Reshaping a nanobody against an ATP synthase subunit

The starting design was a 114-residue nanobody set against the strands of its target, the ATP synthase F1 complex delta/epsilon subunit N-terminal domain-containing protein from Eubacteriales.

Target sequence: MNRFTLSVLAANHPLYVGECLSLVVPTPQGRYGILAHHSNMLAAVVPGRLEFTLPDGSKRTAVVSKGIIKIESNEVLLLVDAVEASETQETLQ

Starting nanobody: QVQLVESGGGLVQAEGSLRLSCLVSGDIDSLYVLGWYRQAPGKQREFVARIVSTGLTDYADSVRGRFTISKDNSKKTLYLQMGSLQPEDTAVYYCRLFTLDTYWGQGTQVTVSS

Modelled complex:
């Protein structure tokens, strides 16, 4: 399974740093999906729900404020002003 | 004008230990990822370890349990404590600051002899 590194940073709440299988972020153009080996990108994140899938298949979700997503060399940095709520949900396939 | 300066590299025998330092100068964002990468001759640069601004860490599988990343905010210094070193750990080690901009240090050579 192809993987990328995800760092989710916010000043007010616990962050995530580690491997990730997929990430969906809210953007001005709608919900945007990211998989491993995505091209380099710098884009706005709008308030909304993000979700990401960990290597063990579990899913994490969070409601975030506005921020920025940066993708470089298979590493994803998600900087948001705040994380409003988060949860972990296991999804077995 | 952020600058990263690595130090602490050198020659060490297998199973030995070494501590690398990276001094971070300049104004940086409060949210960041600091990390260590390495590049052996003829190979691509590879991830070793990272620490986020709030202290969470992540390691490459090849070094997990042997290397420890840490930082001292008051000294603006990132550390890599390397233990149980093997010849395969021989590389130039680079400090990286990953924010909206990406900054690299000049690298420090680590050579592990058998």
């Amino acid at each position: 399974m192809n993987r990328f590194t995800l760092s989710v940073l916010a000043a007010n709440h616990p962050l995530y740093v580690g491997e990730c299988l997929s990430l969906v972020v809210p953007t001005p153009q709608g919900r945007y999906g990211i998989l491993a080996h995505h091209s380099n990108m710098l884009a706005a994140v709008v308030p909304g729900r993000l979700e990401f899938t960990l290597p063990d298949g579990s899913k994490r979700t969070a409601v975030v404020s506005k921020g920025i997503i940066k993708i470089e060399s298979n590493e994803v940095l998600l900087l948001v002003d705040a994380v409003e709520a988060s949860e972990t949900q296991e999804t077995l396939q | 004008q952020v600058q990263l300066v690595e130090s602490g590299g050198g020659l060490v025998q297998a199973e030995g230990s070494l501590r690398l330092s990276c001094l971070v100068s300049g104004d940086i964002d409060s949210l960041y990822v600091l990390g260590w990468y390495r590049q052996a001759p003829g190979k691509q640069r590879e991830f070793v370890a990272r620490i986020v601004s709030t202290g969470l860490t992540d390691y490459a599988d090849s070094v997990r349990g042997r290397f420890t990343i840490s930082k001292d905010n008051s000294k603006k210094t990132l550390y890599l404590q390397m233990g149980s070193l093997q010849p395969e750990d021989t590389a130039v080690y680079y400090c990286r600051l990953f924010t909206l901009d990406t900054y690299w240090g000049q690298g420090t050579q680590v050579t592990v002899s058998s």

Nothing here was measured: the complexes were predicted, and effects on binding were judged by scoring their interfaces. Residues are numbered sequentially along each chain, without an antibody numbering scheme.

The nanobody's CDR3 loop laid Phe98 against the target's Lys70, Glu72, Glu75 and Leu77, and Leu100 against Ile68 and Leu79. Binder residues Thr99, Leu100 and Thr102 all hydrogen-bonded to target Lys70. The target's Glu75 formed salt bridges with the nanobody's Arg50 and Arg96 and a hydrogen bond with its framework Tyr37. Leu31 in CDR1 and Val52 and Leu56 in CDR2 covered a mostly nonpolar stretch around target Leu9 and Val17.

Every swap below is in the nanobody, and each mutant was compared with the parent, meaning the best design up to that point.

Arg50→Gln + Arg96→Trp + Phe98→Thr ranked far lower, and no reliable pose emerged. These swaps removed both positive partners of target Glu75 and replaced the broad CDR3 ring with a small polar group. Any of those losses could have mattered.

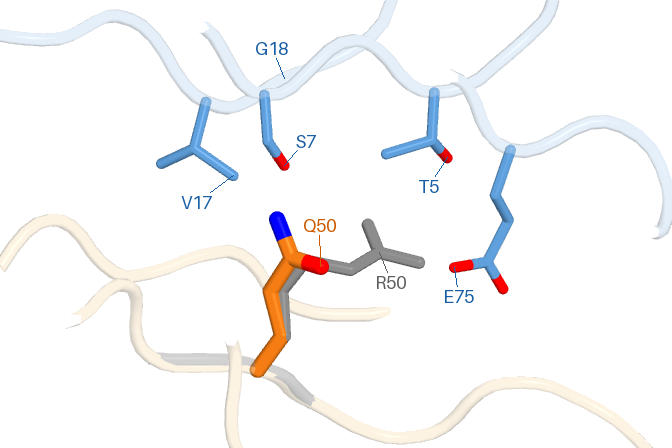
Arg50→Gln laid onto the parent's pose near target Thr5, Val17 and Glu75, with the old side chain gray, the new one orange and target residues blue. Here and below, any dashes link polar atoms that lie close in one sampled model; the text goes by what most predictions agree on, which may be fewer bonds.

With Tyr32→Gln + Arg96→Glu + Asp101→Glu, the modelled interaction got much weaker, and the nanobody's placement became uncertain. Tyr32 had only grazed target Leu9, and Asp101 target Lys70. The likeliest culprit was the charge reversal at 96, which would put an acid beside target Glu75, though it was not tested alone.

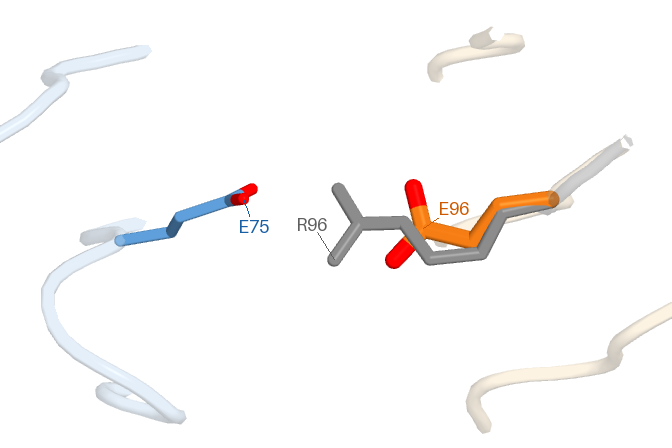
Arg96→Glu placed on the parent's pose beside target Glu75.

Leu56→Ile + Arg96→Leu + Leu100→Arg was predicted to bind far more weakly, again without a dependable pose. Leucine at 96 could not form the salt bridge, and arginine at 100 would bring a charge to the target's greasy Ile68 and Leu79. The effect of reshaping residue 56, which had rested on target Tyr16 and Val17, could not be separated from these.

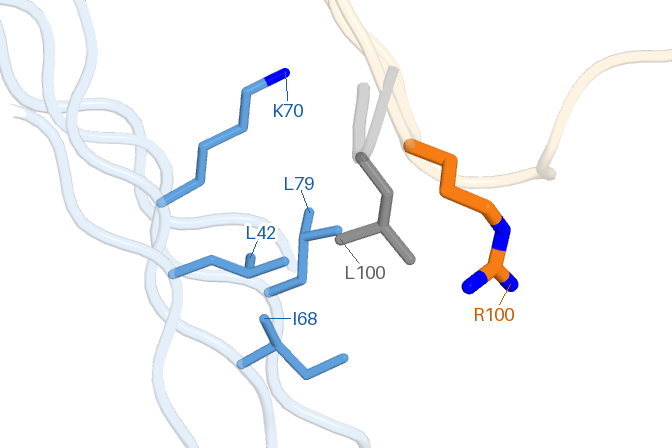
Arg96's neighbour in CDR3, Leu100→Arg, overlaid on the parent's pose among target Leu42, Ile68, Lys70 and Leu79.

Arg96→Lys ranked higher and became the parent. Lysine made the same salt bridge to target Glu75, so the contacts alone did not explain the gain. Its smaller charged tip may have fitted better where the binder's Arg50 and Tyr37 also converged. Together with the earlier mutants, this suggested that position 96 needed a positive charge.

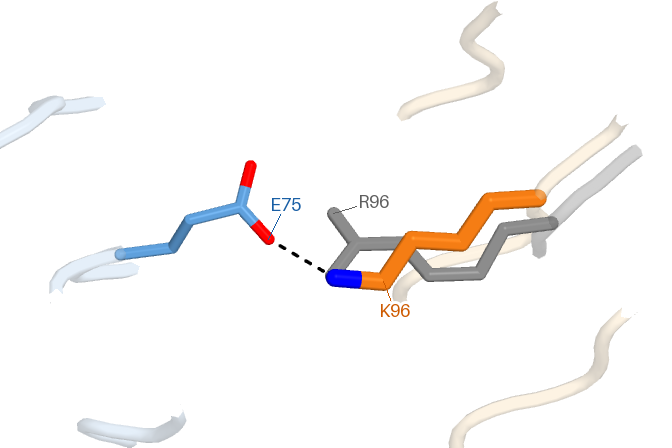
Arg96→Lys next to target Glu75.

Val33→Thr + Phe98→Lys made the modelled interaction much weaker and left no trustworthy pose. Val33 had been only lightly in touch with target Ser7, Leu9 and Leu77. A lysine at 98 might seem a match for target Glu72 and Glu75, but it would also sit near Lys70 and give up the flat surface that had covered Leu77.

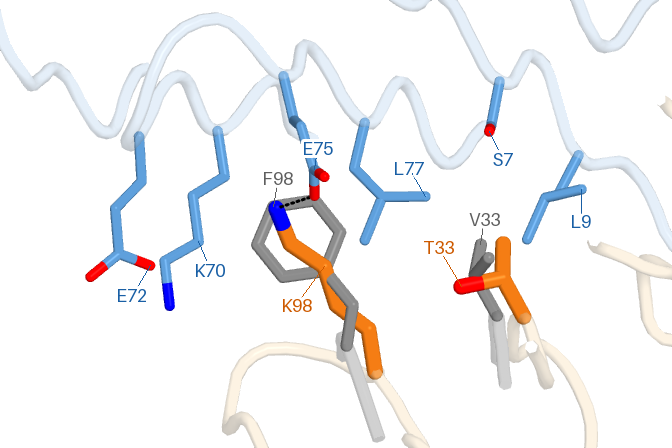
Phe98→Lys and Val33→Thr with target Leu9, Lys70, Glu72, Glu75 and Leu77.

Leu31→Phe + Asp58→Tyr ranked far below the parent. In CDR2, Tyr58 extended the old contact with target Gly18 to Val17 and Glu19, even hydrogen-bonding to the latter. But Phe31 left target Leu9 and Leu79 and lay only on the loop residues Ala10 and Ala11, while the binder's Leu100 also lost Leu79. The new contacts apparently could not make up for uncovering those leucines.

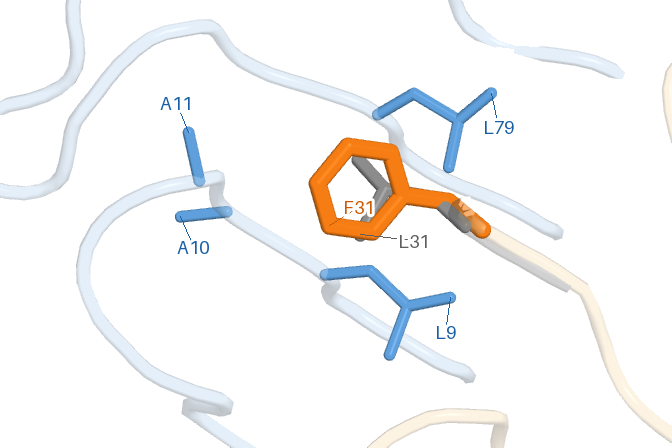
Leu31→Phe near target Leu9, Ala10, Ala11 and Leu79.

Phe98→Trp, on its own, was predicted to bind much more weakly. Tryptophan kept the old contacts, added target Val76 and hydrogen-bonded to Glu72. Two residues along, however, the binder's Leu100 came off target Leu79. The larger ring may have nudged CDR3 out of place, enriching one spot at its neighbour's expense.

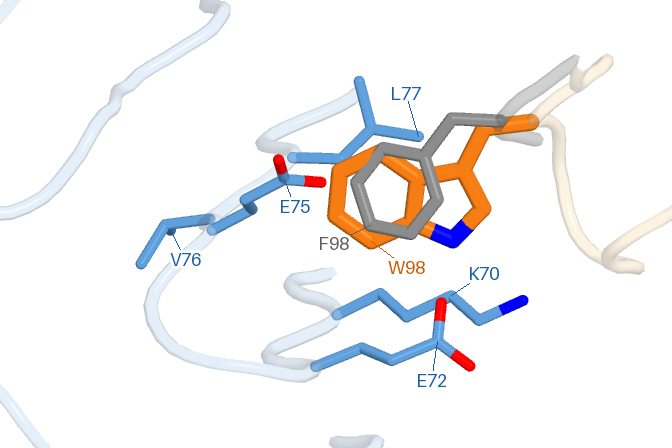
Phe98→Trp among target Lys70, Glu72, Glu75, Val76 and Leu77.

The modelled interaction also got far weaker with Val52→Ile + Asp58→Lys. Ile52 still met target Leu9 and Val17, and Lys58 still met Gly18. Elsewhere, the binder's Thr102 gained packing against Glu72, while its Leu56 lost Tyr16. Extra bulk at 52 might have shifted CDR2, but these small changes did not clearly account for so large a drop.

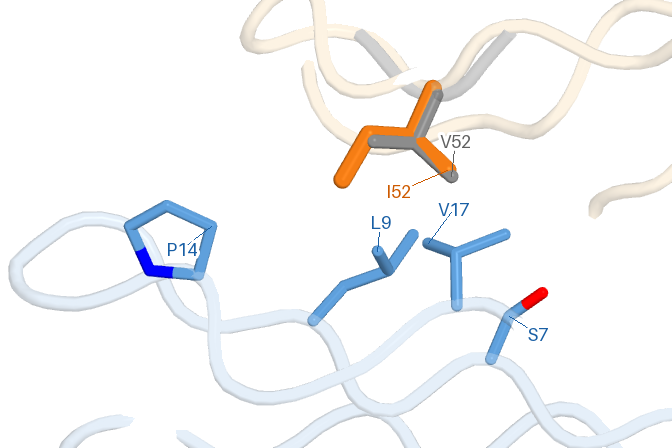
Val52→Ile with target Ser7, Leu9, Pro14 and Val17.

Phe98→His + Leu100→Tyr ranked much lower. Tyr100 preserved the packing on target Ile68 and Leu79 and the backbone hydrogen bond to Lys70. The smaller, more polar His98 kept Lys70 and Leu77 but no longer packed against Glu72 or Glu75, and the binder's Asp58 lost target Gly18. Thinner coverage at 98 was a plausible cause, although the tyrosine may have contributed.

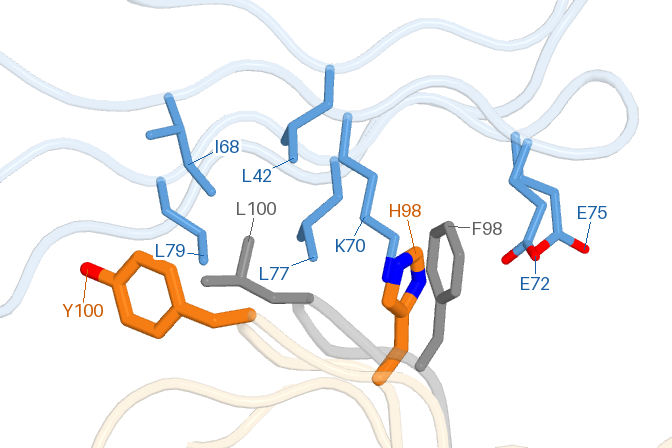
Phe98→His and Leu100→Tyr near target Ile68, Lys70, Glu72, Glu75, Leu77 and Leu79.

For Ser53→Pro + Phe98→Ile + Thr102→Ser, predicted binding was far weaker. Ser102 retained the hydrogen bonds to target Lys70 and Glu72, but Ile98 only brushed the surface the ring had covered, hinting that hydrophobicity alone was not enough there. In CDR2, Pro53 gave up a faint contact with target Leu9, and Leu56 slipped off Tyr16.

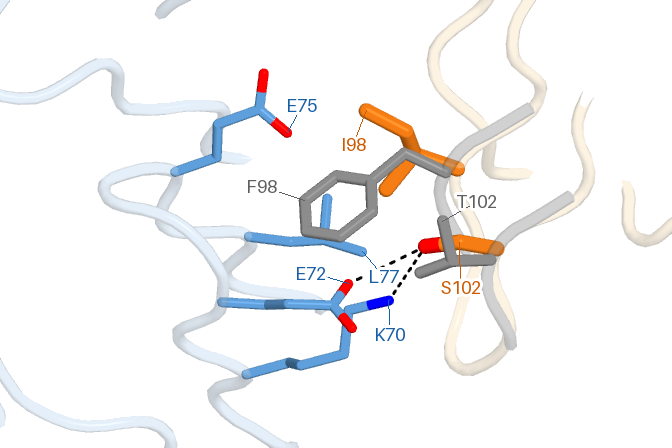
Phe98→Ile and Thr102→Ser beside target Lys70, Glu72, Glu75 and Leu77.

Asp29→Pro + Thr99→Ser ranked higher, and both swaps joined Lys96 in the new parent. Residue 29 in CDR1 had no lasting target contact before or after, and Ser99 kept the backbone hydrogen bond to target Lys70. Proline may have stiffened CDR1, or serine eased the fit of CDR3, but the contacts offered no explanation and neither swap was tried alone.

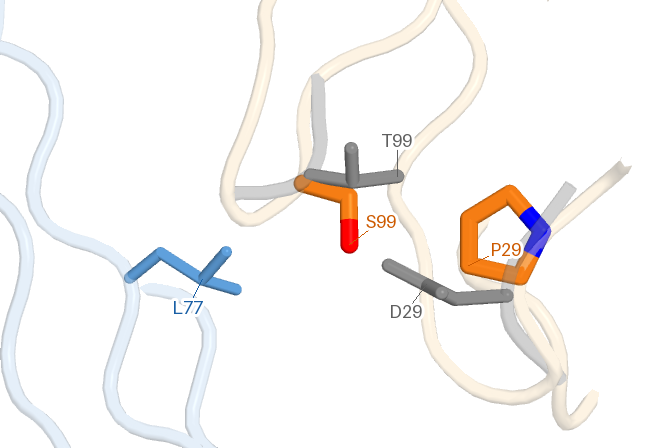
Thr99→Ser and Asp29→Pro, shown with target Leu77.

Ser99→Gly + Thr102→Ile weakened the modelled interaction sharply. Gly99 lost the backbone hydrogen bond to target Lys70, perhaps because glycine let the loop move more freely. Ile102 packed against target Lys70 and Glu72 but had no hydroxyl to bond with them. Both swaps thus stripped hydrogen bonds from the same charged patch.

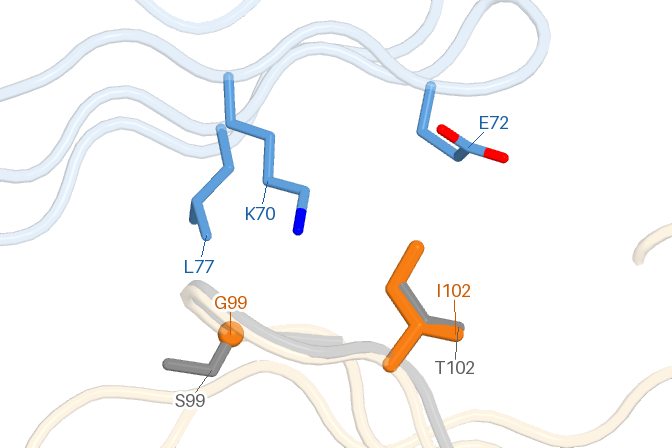
Thr102→Ile and Ser99→Gly near target Lys70, Glu72 and Leu77.

Leu31→Ile was predicted to bind far more weakly. The new side chain still reached target Leu9 and Leu79 and merely traded Ala10 for Ala11, a small change for such a penalty. Isoleucine branches closer to the backbone than leucine, so this result, like the earlier phenylalanine, suggested a site sensitive to exact shape.

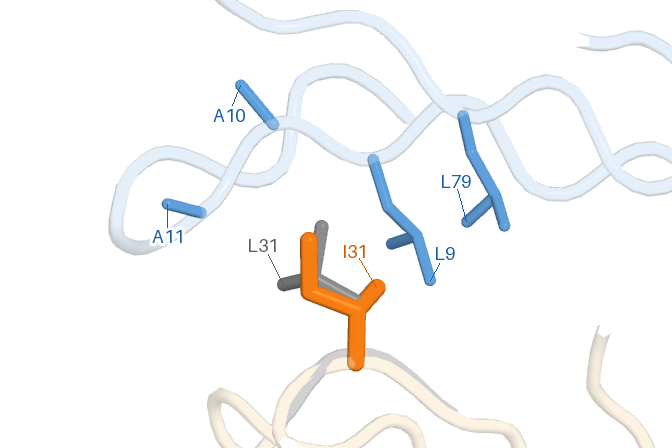
Leu31→Ile among target Leu9, Ala10, Ala11 and Leu79.

Thr57→Phe left the ranking essentially unchanged, and the parent stayed. Both side chains only skimmed target Val17. This CDR2 position seemed to lie at the rim, where a large ring found little to engage.

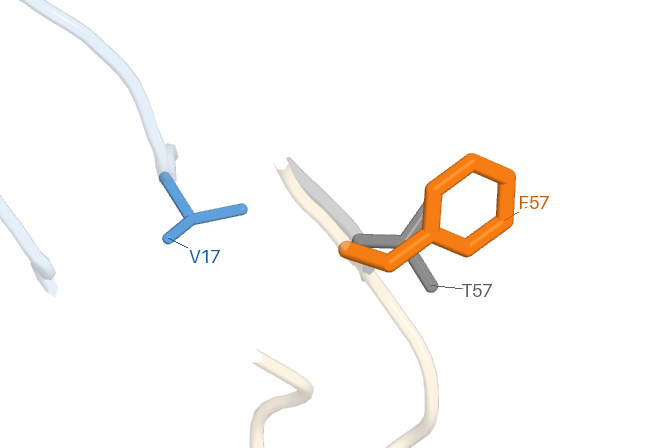
Thr57→Phe near target Val17.

Thr54→Asp + Thr57→Ile + Phe98→Tyr ranked lower. Asp54 stayed on target Pro14, and Ile57 remained marginal. Tyr98, however, packed only against Glu75, giving up Lys70, Glu72 and Leu77. Its added hydroxyl may have forced the ring to reposition, though the new charge at 54 could also have played a part.

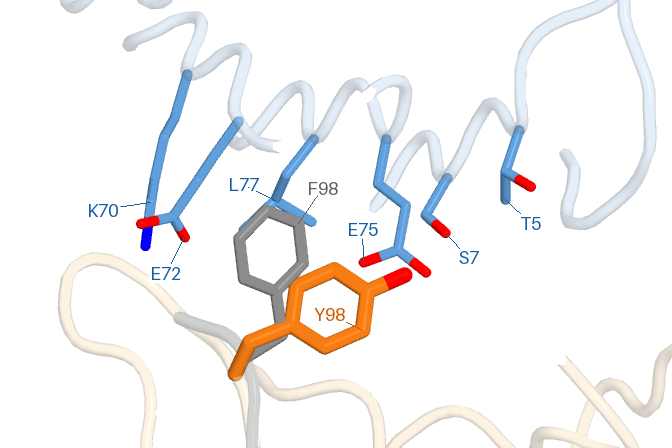
Phe98→Tyr with target Lys70, Glu72, Glu75 and Leu77.

With Val52→Thr + Thr57→Phe + Asp58→Asn, the modelled interaction got stronger, and all three swaps passed into the parent. Thr52, close to valine in size, kept the packing on target Leu9 and Val17, and Phe57 still just skimmed Val17. Asn58 traded packing on Gly18 for light contact with Val17, Gly18 and Glu19. Since Phe57 alone had been neutral, the gain probably involved 52 or 58, perhaps through removing a negative charge near target Glu19.

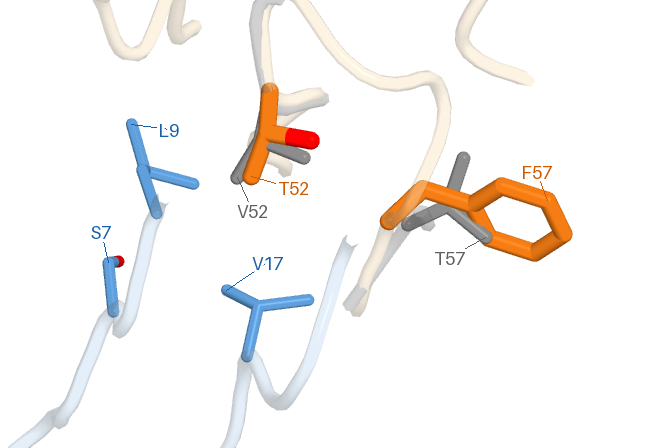
Val52→Thr and Thr57→Phe near target Ser7, Leu9 and Val17.

Leu56→Phe + Phe98→Leu was predicted to bind much more weakly. In the parent, Leu56 lay along target Pro14, Leu15, Tyr16 and Val17, whereas Phe56 held only Pro14 and Val17. Leu98 kept target Leu77 alone. Both positions stayed hydrophobic and both lost coverage, again pointing to the importance of shape.

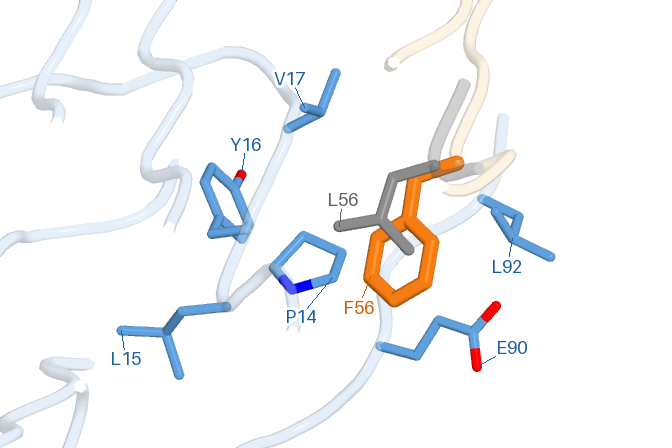
Leu56→Phe beside target Pro14, Leu15, Tyr16 and Val17.

The best design overall carried Asp29→Pro + Val52→Thr + Thr57→Phe + Asp58→Asn + Arg96→Lys + Thr99→Ser. It ranked far above the start, and its interface was predicted with confidence.

Final nanobody: QVQLVESGGGLVQAEGSLRLSCLVSGDIPSLYVLGWYRQAPGKQREFVARITSTGLFNYADSVRGRFTISKDNSKKTLYLQMGSLQPEDTAVYYCKLFSLDTYWGQGTQVTVSS

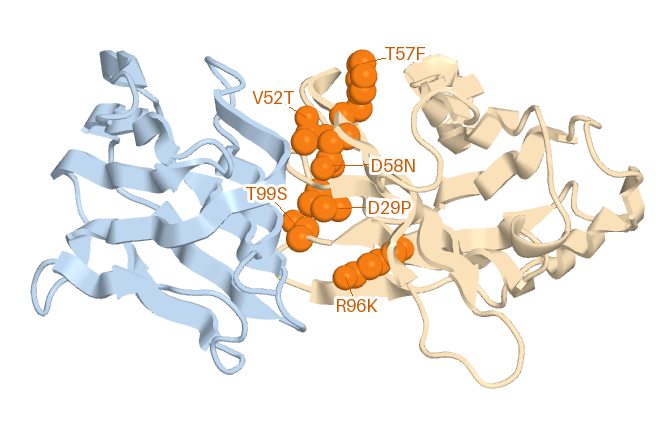
The whole final complex, with the target pale blue, the nanobody pale orange and the side chains that differ from the start as orange spheres.

The predictions favored a binder that surrounded target Glu75 with Arg50, Tyr37 and a positive residue at 96, where lysine outranked arginine. They favored phenylalanine at 98, spanning target Lys70, Glu72, Glu75 and Leu77. Every mutant that replaced it ranked lower, although only tryptophan was tested alone. Beside it, they favored backbone hydrogen bonds from 99 and 100 to target Lys70, and a small hydroxyl side chain at 102 for Lys70 and Glu72.

On the nonpolar surface, the best-ranked models used leucines: at 31 for target Leu9, Ala10 and Leu79, at 100 for Ile68 and Leu79, and at 56 along Pro14 to Val17. They had a compact residue at 52 and a neutral asparagine at 58, while 57 tolerated a large ring. The predictions argued against losing the positive charges around Glu75, stripping hydrogen bonds from Lys70, or changing the shape of well-seated hydrophobic side chains, even when a larger one offered extra contacts.